The target is a kinesin light chain from the rotifer Rotaria, possibly a single domain of the protein, and the binder is a 125-residue nanobody. No binding measurements enter this account: every structure and every outcome is computed.

Target sequence: MGEYSKALEYFKKSNKIWEISLPSNHPDLASSYNNIGGVYKNMGKYSKALEFYEKSLKIREISLPSNHPDFAQSYNNIGSMFKNMGEYSEALKYYERANKINQQSLPANHPRIASDYNNIGAVYDNMGEYSKALESSQFSYILQQHRCSV

Starting nanobody: EVQLVESGGGLVEAGGSLRLSCVASGLTYGNYLLAWFRQVPGQEREFVSHIDTDDGSTYYADSVKGRFTISRDNAKNAMYLQMNELKPDDTAVYYCAAIRLVRYGGNRVPAAVFWGQGTQVTVSS

A model of the two together, with the target as the first chain:
């Protein structure tokens, strides 16, 4: 626990240097907010983590095309926070957006796509949507089988 | 210790050009972003451009993109800002800065900022 508090202090100081040193649409500023969000996530402070992941997403929306892979990272981080907070409908919305982007920008057998289906399946399982959860897990299994053929 | 000295400022007519220089001394070895900022009295300091001492990559504020070019001379520990197509809105005190970068948990983060004294650029209409 003290390790996360020291990491948070360090990243907040570094973020202040970036905030005064970079324009508002600079990718290093988005990465800095994402780092702070990650520390709050590791501390179990999901609402605070969500706040900083959304700050990072807002910068990316200004600076990147709508199908850029960094959006998939942002959507997965936000979806994970909503899931941990019990907001399953919101979590599903963000995980599905991440999956769509990854399918458009990555090879079909990329491990991130299988991971996206597992994330979606986990949310459906928590919602009691067991048929949809099974379907998503089967899709992930099929994609992993293609990679294991080598 | 670390000293940054700017030069090359002055008065120029709109549409003209100036080249700013910044000579650095006392920088410990390591990775830096060398940067230009500008400030108009009564306003916050505004980012202009930076160059990475490790890979030479550059970044520009939208307001100067295509008109300004940042460069450096490793042998002289100097960096430059070529300012073309100057506008009255470019009037400001221009500051040189060095931002020391370190690694923390595999992330590259800023650790310190060193500032020069500034050089006045005035663009008349």
């Amino acid at each position: 626990m003290g390790e996360y508090s020291k990491a948070l202090e360090y990243f907040k100081k570094s973020n202040k240097i970036w905030e005064i040193s970079l324009p508002s649409n600079h990718p290093d500023l988005a990465s800095s907010y994402n780092n702070i969000g990650g520390v709050y996530k590791n501390m179990g402070k999901y609402s605070k983590a969500l706040e900083f992941y959304e700050k990072s997403l807002k910068i990316r929306e200004i600076s990147l095309p709508s199908n850029h892979p960094d959006f998939a990272q942002s959507y997965n981080n936000i979806g994970s926070m909503f899931k941990n907070m019990g907001e399953y409908s919101e979590a599903l919305k963000y995980y599905e957006r991440a999956n769509k982007i990854n399918q458009q920008s990555l090879p079909a057998n990329h491990p991130r796509i299988a991971s996206d289906y597992n994330n979606i399946g986990a949310v459906y399982d928590n919602m009691g949507e067991y048929s949809k959860a099974l379907e998503s897990s089967q899709f992930s299994y099929i994609l992993q089988q293609h990679r294991c053929s080598v | 210790e670390v000293q940054l000295v700017e030069s090359g400022g002055g008065l120029v007519e709109a549409g003209g050009s100036l080249r700013l220089s910044c000579v650095a001394s006392g920088l410990t070895y390591g990775n830096y972003l060398l940067a230009w900022f500008r400030q108009v009295p009564g306003q916050e300091r505004e980012f202009v451009s930076h160059i990475d001492t490790d890979d030479g990559s550059t970044y520009y504020a939208d307001s100067v993109k295509g008109r300004f070019t940042i460069s450096r001379d490793n042998a002289k520990n100097a960096m430059y800002l070529q300012m073309n197509e100057l506008k009255p809105d470019d009037t400001a005190v221009y500051y040189c800065a060095a931002i020391r970068l370190v690694r923390y948990g595999g992330n590259r983060v800023p650790a310190a900022v060193f500032w020069g004294q500034g050089t006045q650029v005035t663009v008349s209409s």

The site spans a helical stretch of the target from K6 to S21, the following loop from L22 to H26, and P27, D28 and N35 in the next helix. Numbering is sequential along each chain and follows no antibody scheme. Each step mutates the baseline, the best design so far, and is judged against it.

## Step 1: L101E and V109A

Q: What happens when the nanobody's CDR3 takes L101E and V109A together?

A: The variant scores below the baseline. L101 originally lies against target W18, and V109 against target Y10 and F11. The variant has no reliable modelled placement, so its contacts are unknown. A charge beside tryptophan or a shorter side chain beside the other rings could each weaken hydrophobic packing, but the two effects cannot be separated.

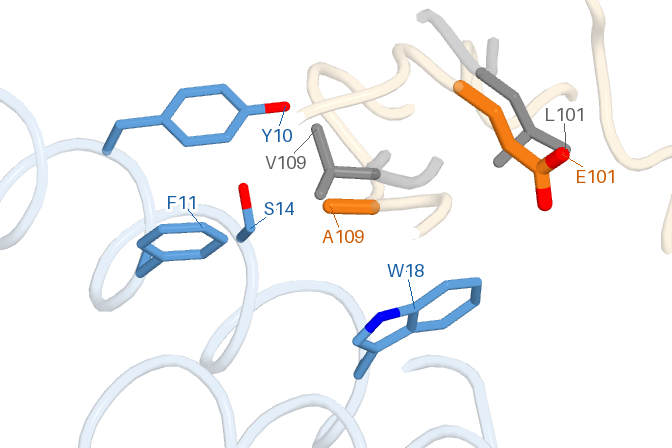
V109A and L101E near target Y10, F11, S14 and W18, with old side chains in gray, new ones in orange and target residues in blue. Throughout, dashed lines are the polar contacts of just the one model drawn; the discussion ignores those that don't recur across predictions.

## Step 2: V113S

Q: How does V113S, in CDR3, affect the design?

A: It is expected to make a weaker binder. V113 only grazes target I17 and S21, and the serine variant cannot be docked with confidence. Such faint contacts explain little, though a small polar group may suit this partly hydrophobic edge poorly.

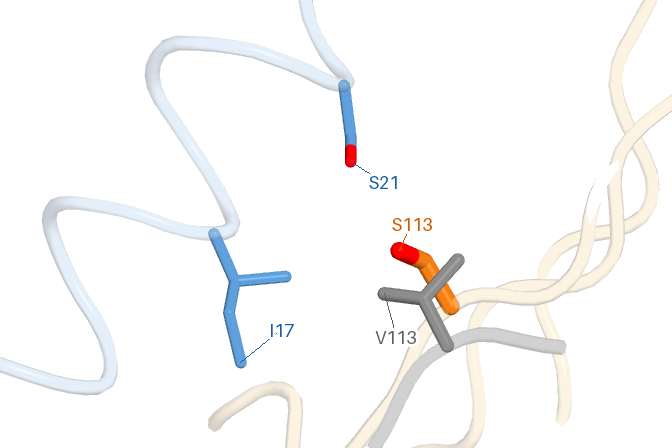
V113S beside target I17 and S21.

## Step 3: I99L and R108N

Q: What follows from the CDR3 pair I99L and R108N?

A: The modelled interface deteriorates sharply. In the baseline, I99 rests on target W18 and R108 brushes target D28, whereas the variant's pose is uncertain. Leucine branches at a different carbon from isoleucine, and asparagine removes a positive charge near an acid. Either could be responsible.

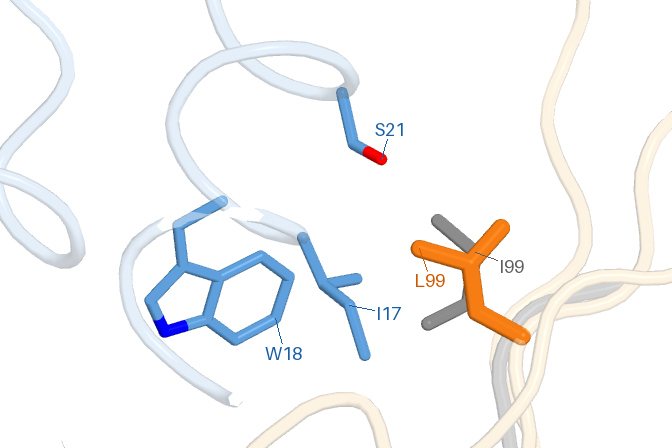
I99L near target I17, W18 and S21, with the variant laid onto the earlier design's pose.

## Step 4: L33G

Q: How does the nanobody fare with L33G in CDR1?

A: It underperforms badly in silico. L33 is one of the side chains gathered around target W18, and no convincing pose emerges with glycine. Removing the side chain probably leaves a gap beside the indole ring and may loosen the backbone.

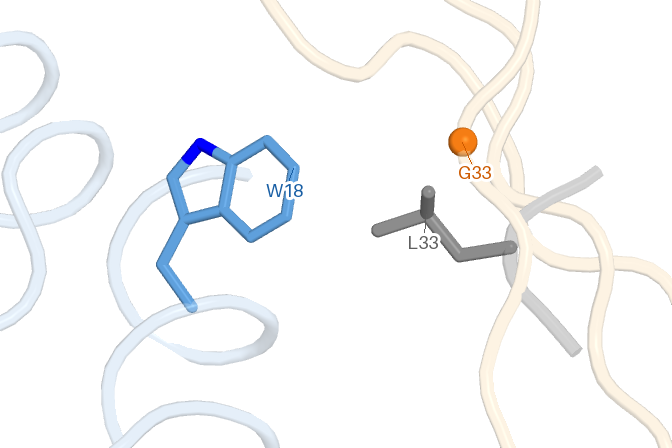
L33G beside target W18.

## Step 5: P110A

Q: What is the effect of P110A in CDR3?

A: The mutation is predicted to be helpful and joins the baseline. Like proline, A110 hydrogen-bonds to target S14 through its backbone and sits against target I17 and W18. It gives up packing on S14, which the binder's V109 now takes over. Removing the proline ring may let the loop settle more comfortably on the helix.

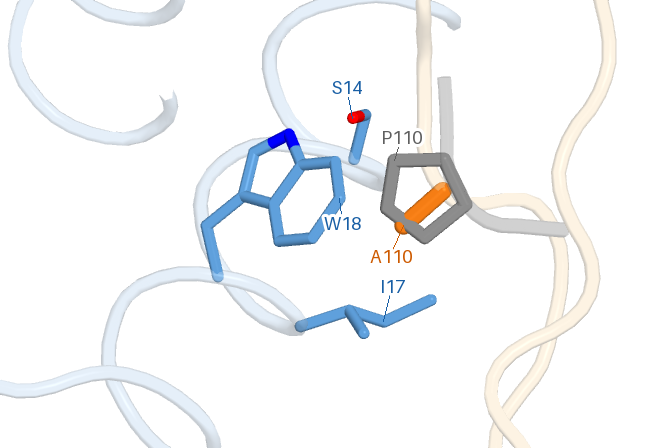
P110A with target S14, I17 and W18.

## Step 6: L33P

Q: What does L33P do in CDR1?

A: This variant scores far below the baseline. Leucine's contact with target W18 gives way to an unresolved binding mode. Proline has a short reach, lacks a backbone NH and restricts the chain. Together with the glycine result, this suggests that position 33 needs a substantial side chain on an ordinary backbone.

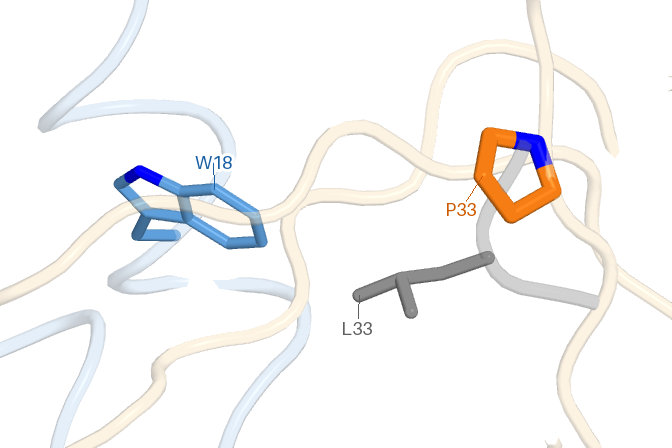
L33P near target W18, with the variant superimposed on the earlier design's pose.

## Step 7: L33Y and V113L

Q: What comes of combining L33Y in CDR1 with V113L in CDR3?

A: The modelled interface improves, and both mutations are carried forward. Y33 keeps the contact with target W18 and also reaches target D28, packing against it and forming a hydrogen bond. Tyrosine suits such a spot, offering a ring to the tryptophan and a hydroxyl to the acid.

Position 113 moves from target I17 to I20. Elsewhere, the binder's I99 gains packing on W18 relative to the baseline, while its R108 loses a salt bridge to D28. The gain belongs to the pair, since neither mutation is tested alone.

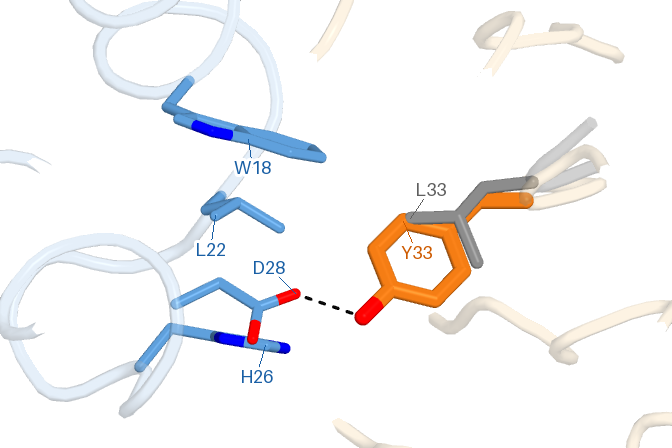
L33Y among target W18, L22, H26 and D28.

## Step 8: D54G

Q: How does the design respond to D54G in CDR2?

A: The mutation is predicted to be harmless, with no clear benefit, so the baseline stands. Neither aspartate nor glycine makes lasting contact with the target, which probably explains why the charge can go.

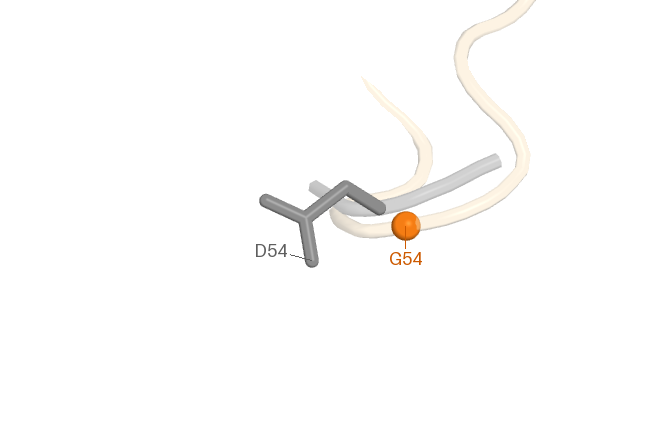
D54G, with no target residue close enough to be drawn.

## Step 9: Y104R

Q: What results from Y104R in CDR3?

A: A weaker binder is expected. Y104 nestles against target A7, Y10 and F11, while arginine retains only Y10. A flat aromatic ring seems to cover this largely nonpolar patch better than a flexible, charged chain.

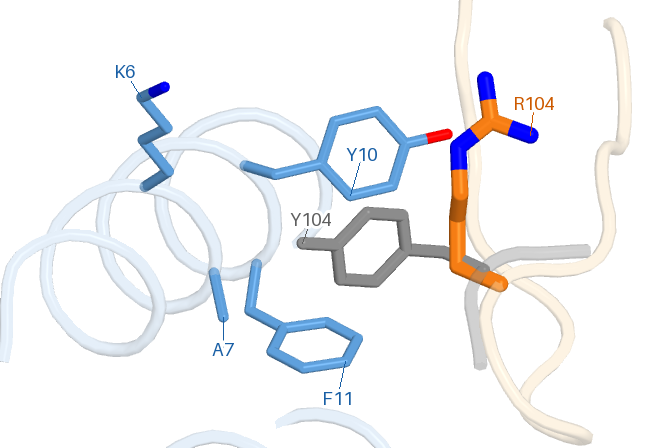
Y104R with target K6, A7, Y10 and F11.

## Step 10: H50F and I99F

Q: How does the pairing of H50F in CDR2 and I99F in CDR3 perform?

A: It is predicted to be very harmful. In the baseline, H50 packs against and hydrogen-bonds to target H26, and I99 touches target W18 and S21. The variant yields no trustworthy pose. Phenylalanine cannot make histidine's side-chain hydrogen bond at 50 and may be too bulky at 99, but their shares of the loss are unknown.

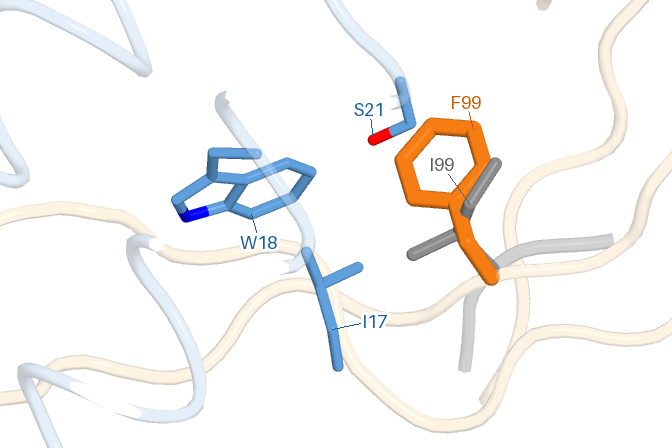
I99F near target I17, W18 and S21, with the variant placed on the earlier design's pose.

## Step 11: Y59F and V109I

Q: What happens with Y59F in CDR2 alongside V109I in CDR3?

A: The pair outperforms the baseline in silico, and both mutations are kept. F59 still lies along target P23, H26 and P27, and it packs against target N25 in place of tyrosine's hydrogen bond. I109 holds on to target F11 and S14 but no longer touches Y10.

Both changes add hydrophobic character and may give a closer fit. The contacts alone do not make the gain obvious or show which mutation supplies it.

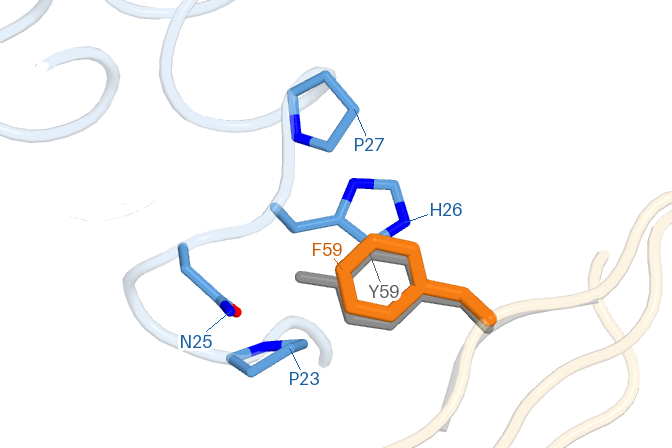
Y59F against target P23, N25, H26 and P27.

## Step 12: A112N

Q: What is the outcome of A112N in CDR3?

A: The variant scores about level with the baseline and is not adopted. Alanine and asparagine both merely skim target I17, so this position appears to have room for a polar group without profiting from it.

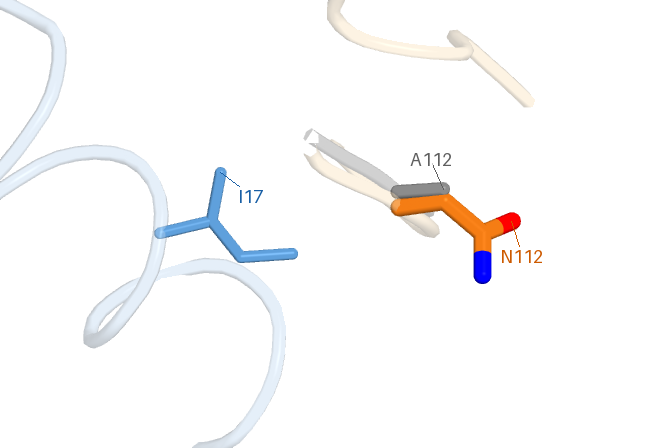
A112N beside target I17.

## Step 13: R100E

Q: What does the CDR3 charge reversal R100E do?

A: The modelled interface is essentially unchanged, and R100 stays. Its neighbours I99 and L101 both meet target W18, yet neither arginine nor glutamate at 100 engages the target steadily. Being next to contact residues in sequence need not make a side chain important.

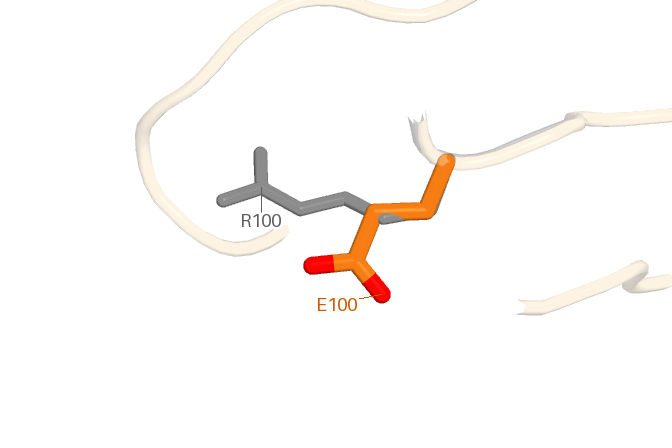
R100E, with no target residue near enough to be shown.

## Step 14: D52N and A112N

Q: How does D52N in CDR2 fare together with A112N in CDR3?

A: The combination is predicted to be harmless, but it brings no advantage and is set aside. Position 52 has no persistent target contact as acid or amide, and N112 again only brushes target I17. Since A112N alone makes little difference, D52N is probably close to neutral too.

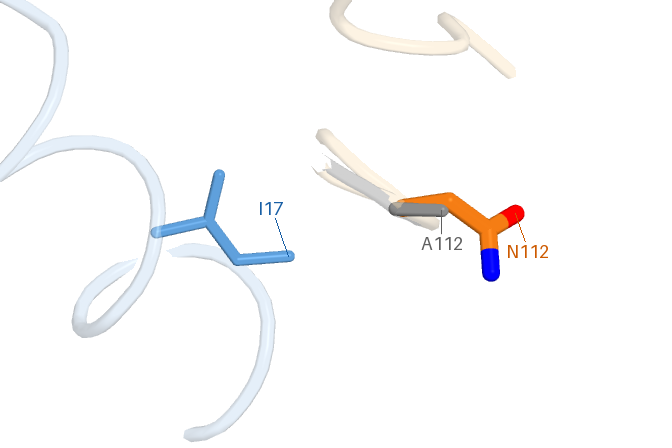
A112N next to target I17.

## Step 15: Y33L and F59Y

Q: What if Y33L in CDR1 and F59Y in CDR2 restore the starting residues?

A: The variant underperforms in silico, so Y33 and F59 remain. L33 still meets target W18 but loses the packing and hydrogen bond with target D28. Y59 touches target P23 and H26 but leaves N25 and P27. Because L113 and I109 are still present, this suggests that at least one of Y33 and F59 contributes, without showing which.

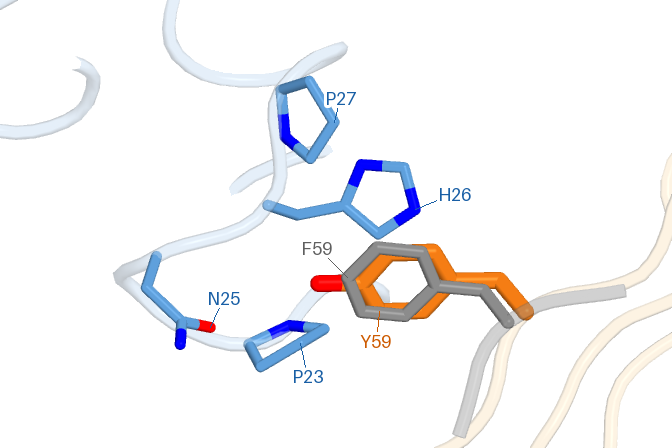
F59Y with target P23, N25, H26 and P27.

## Step 16: F59I and A110T

Q: What follows from F59I in CDR2 combined with A110T in CDR3?

A: The design is expected to be a much weaker binder, and the baseline is retained. I59 reaches only target H26, abandoning P23, N25 and P27. T110 preserves the backbone hydrogen bond to target S14 and the contacts with I17 and W18, and adds packing on S14. The binder's L113 also picks up I17.

The shrunken footprint at 59 is a plausible cause, although threonine's branched side chain could also strain the fit at 110.

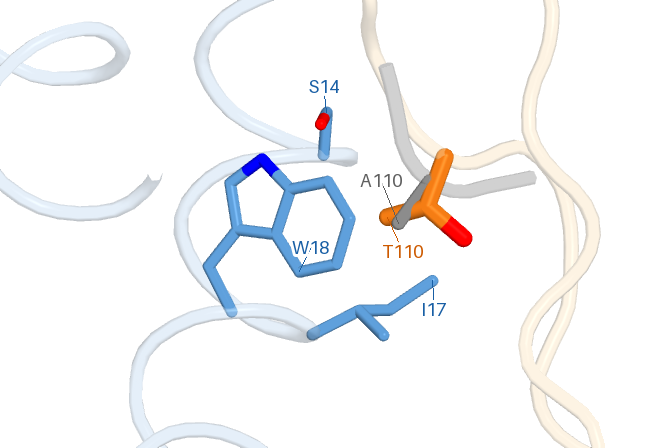
A110T with target S14, I17 and W18.

## The resulting design

The best design is the one from step 11, carrying L33Y, Y59F, V109I, P110A and V113L. It scores far above the starting nanobody, and its predicted interface is moderately confident.

Final nanobody: EVQLVESGGGLVEAGGSLRLSCVASGLTYGNYYLAWFRQVPGQEREFVSHIDTDDGSTFYADSVKGRFTISRDNAKNAMYLQMNELKPDDTAVYYCAAIRLVRYGGNRIAAALFWGQGTQVTVSS

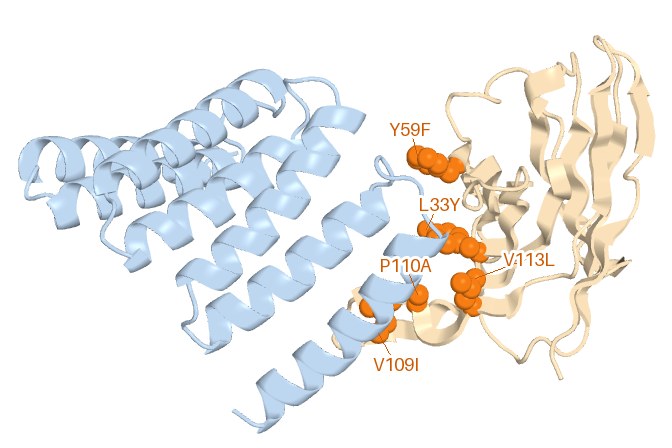
The whole final complex, with the target in pale blue, the binder in pale orange and side chains that differ from the start as orange spheres.

## What this target wants

The predictions favor hydrophobic cover for target W18, supplied by the binder's Y33, I99, L101 and A110. At 33 they favor a large side chain, with tyrosine also able to hydrogen-bond to target D28. At 110, alanine is preferred to proline and keeps the backbone bond to target S14.

Along the same helix, the favored design places aromatic Y104 on target A7, Y10 and F11, with N107 and aliphatic I109 also meeting F11. Nonpolar L113 covers target I20. Around the target's loop, it uses the ring of F59 across P23 and N25 to P27, and the hydrogen-bonding H50 against H26. Framework F37 and F47, never varied here, rest on target S21 and P23. Binder positions 52, 54, 100 and 112 appear tolerant of the changes tried.

The predictions argue against glycine or proline at 33, arginine at 104 and serine at 113. They also disfavor L101E with V109A, I99L with R108N, H50F with I99F, and F59I with A110T, although these warnings apply to the pairs and cannot be assigned to either member alone.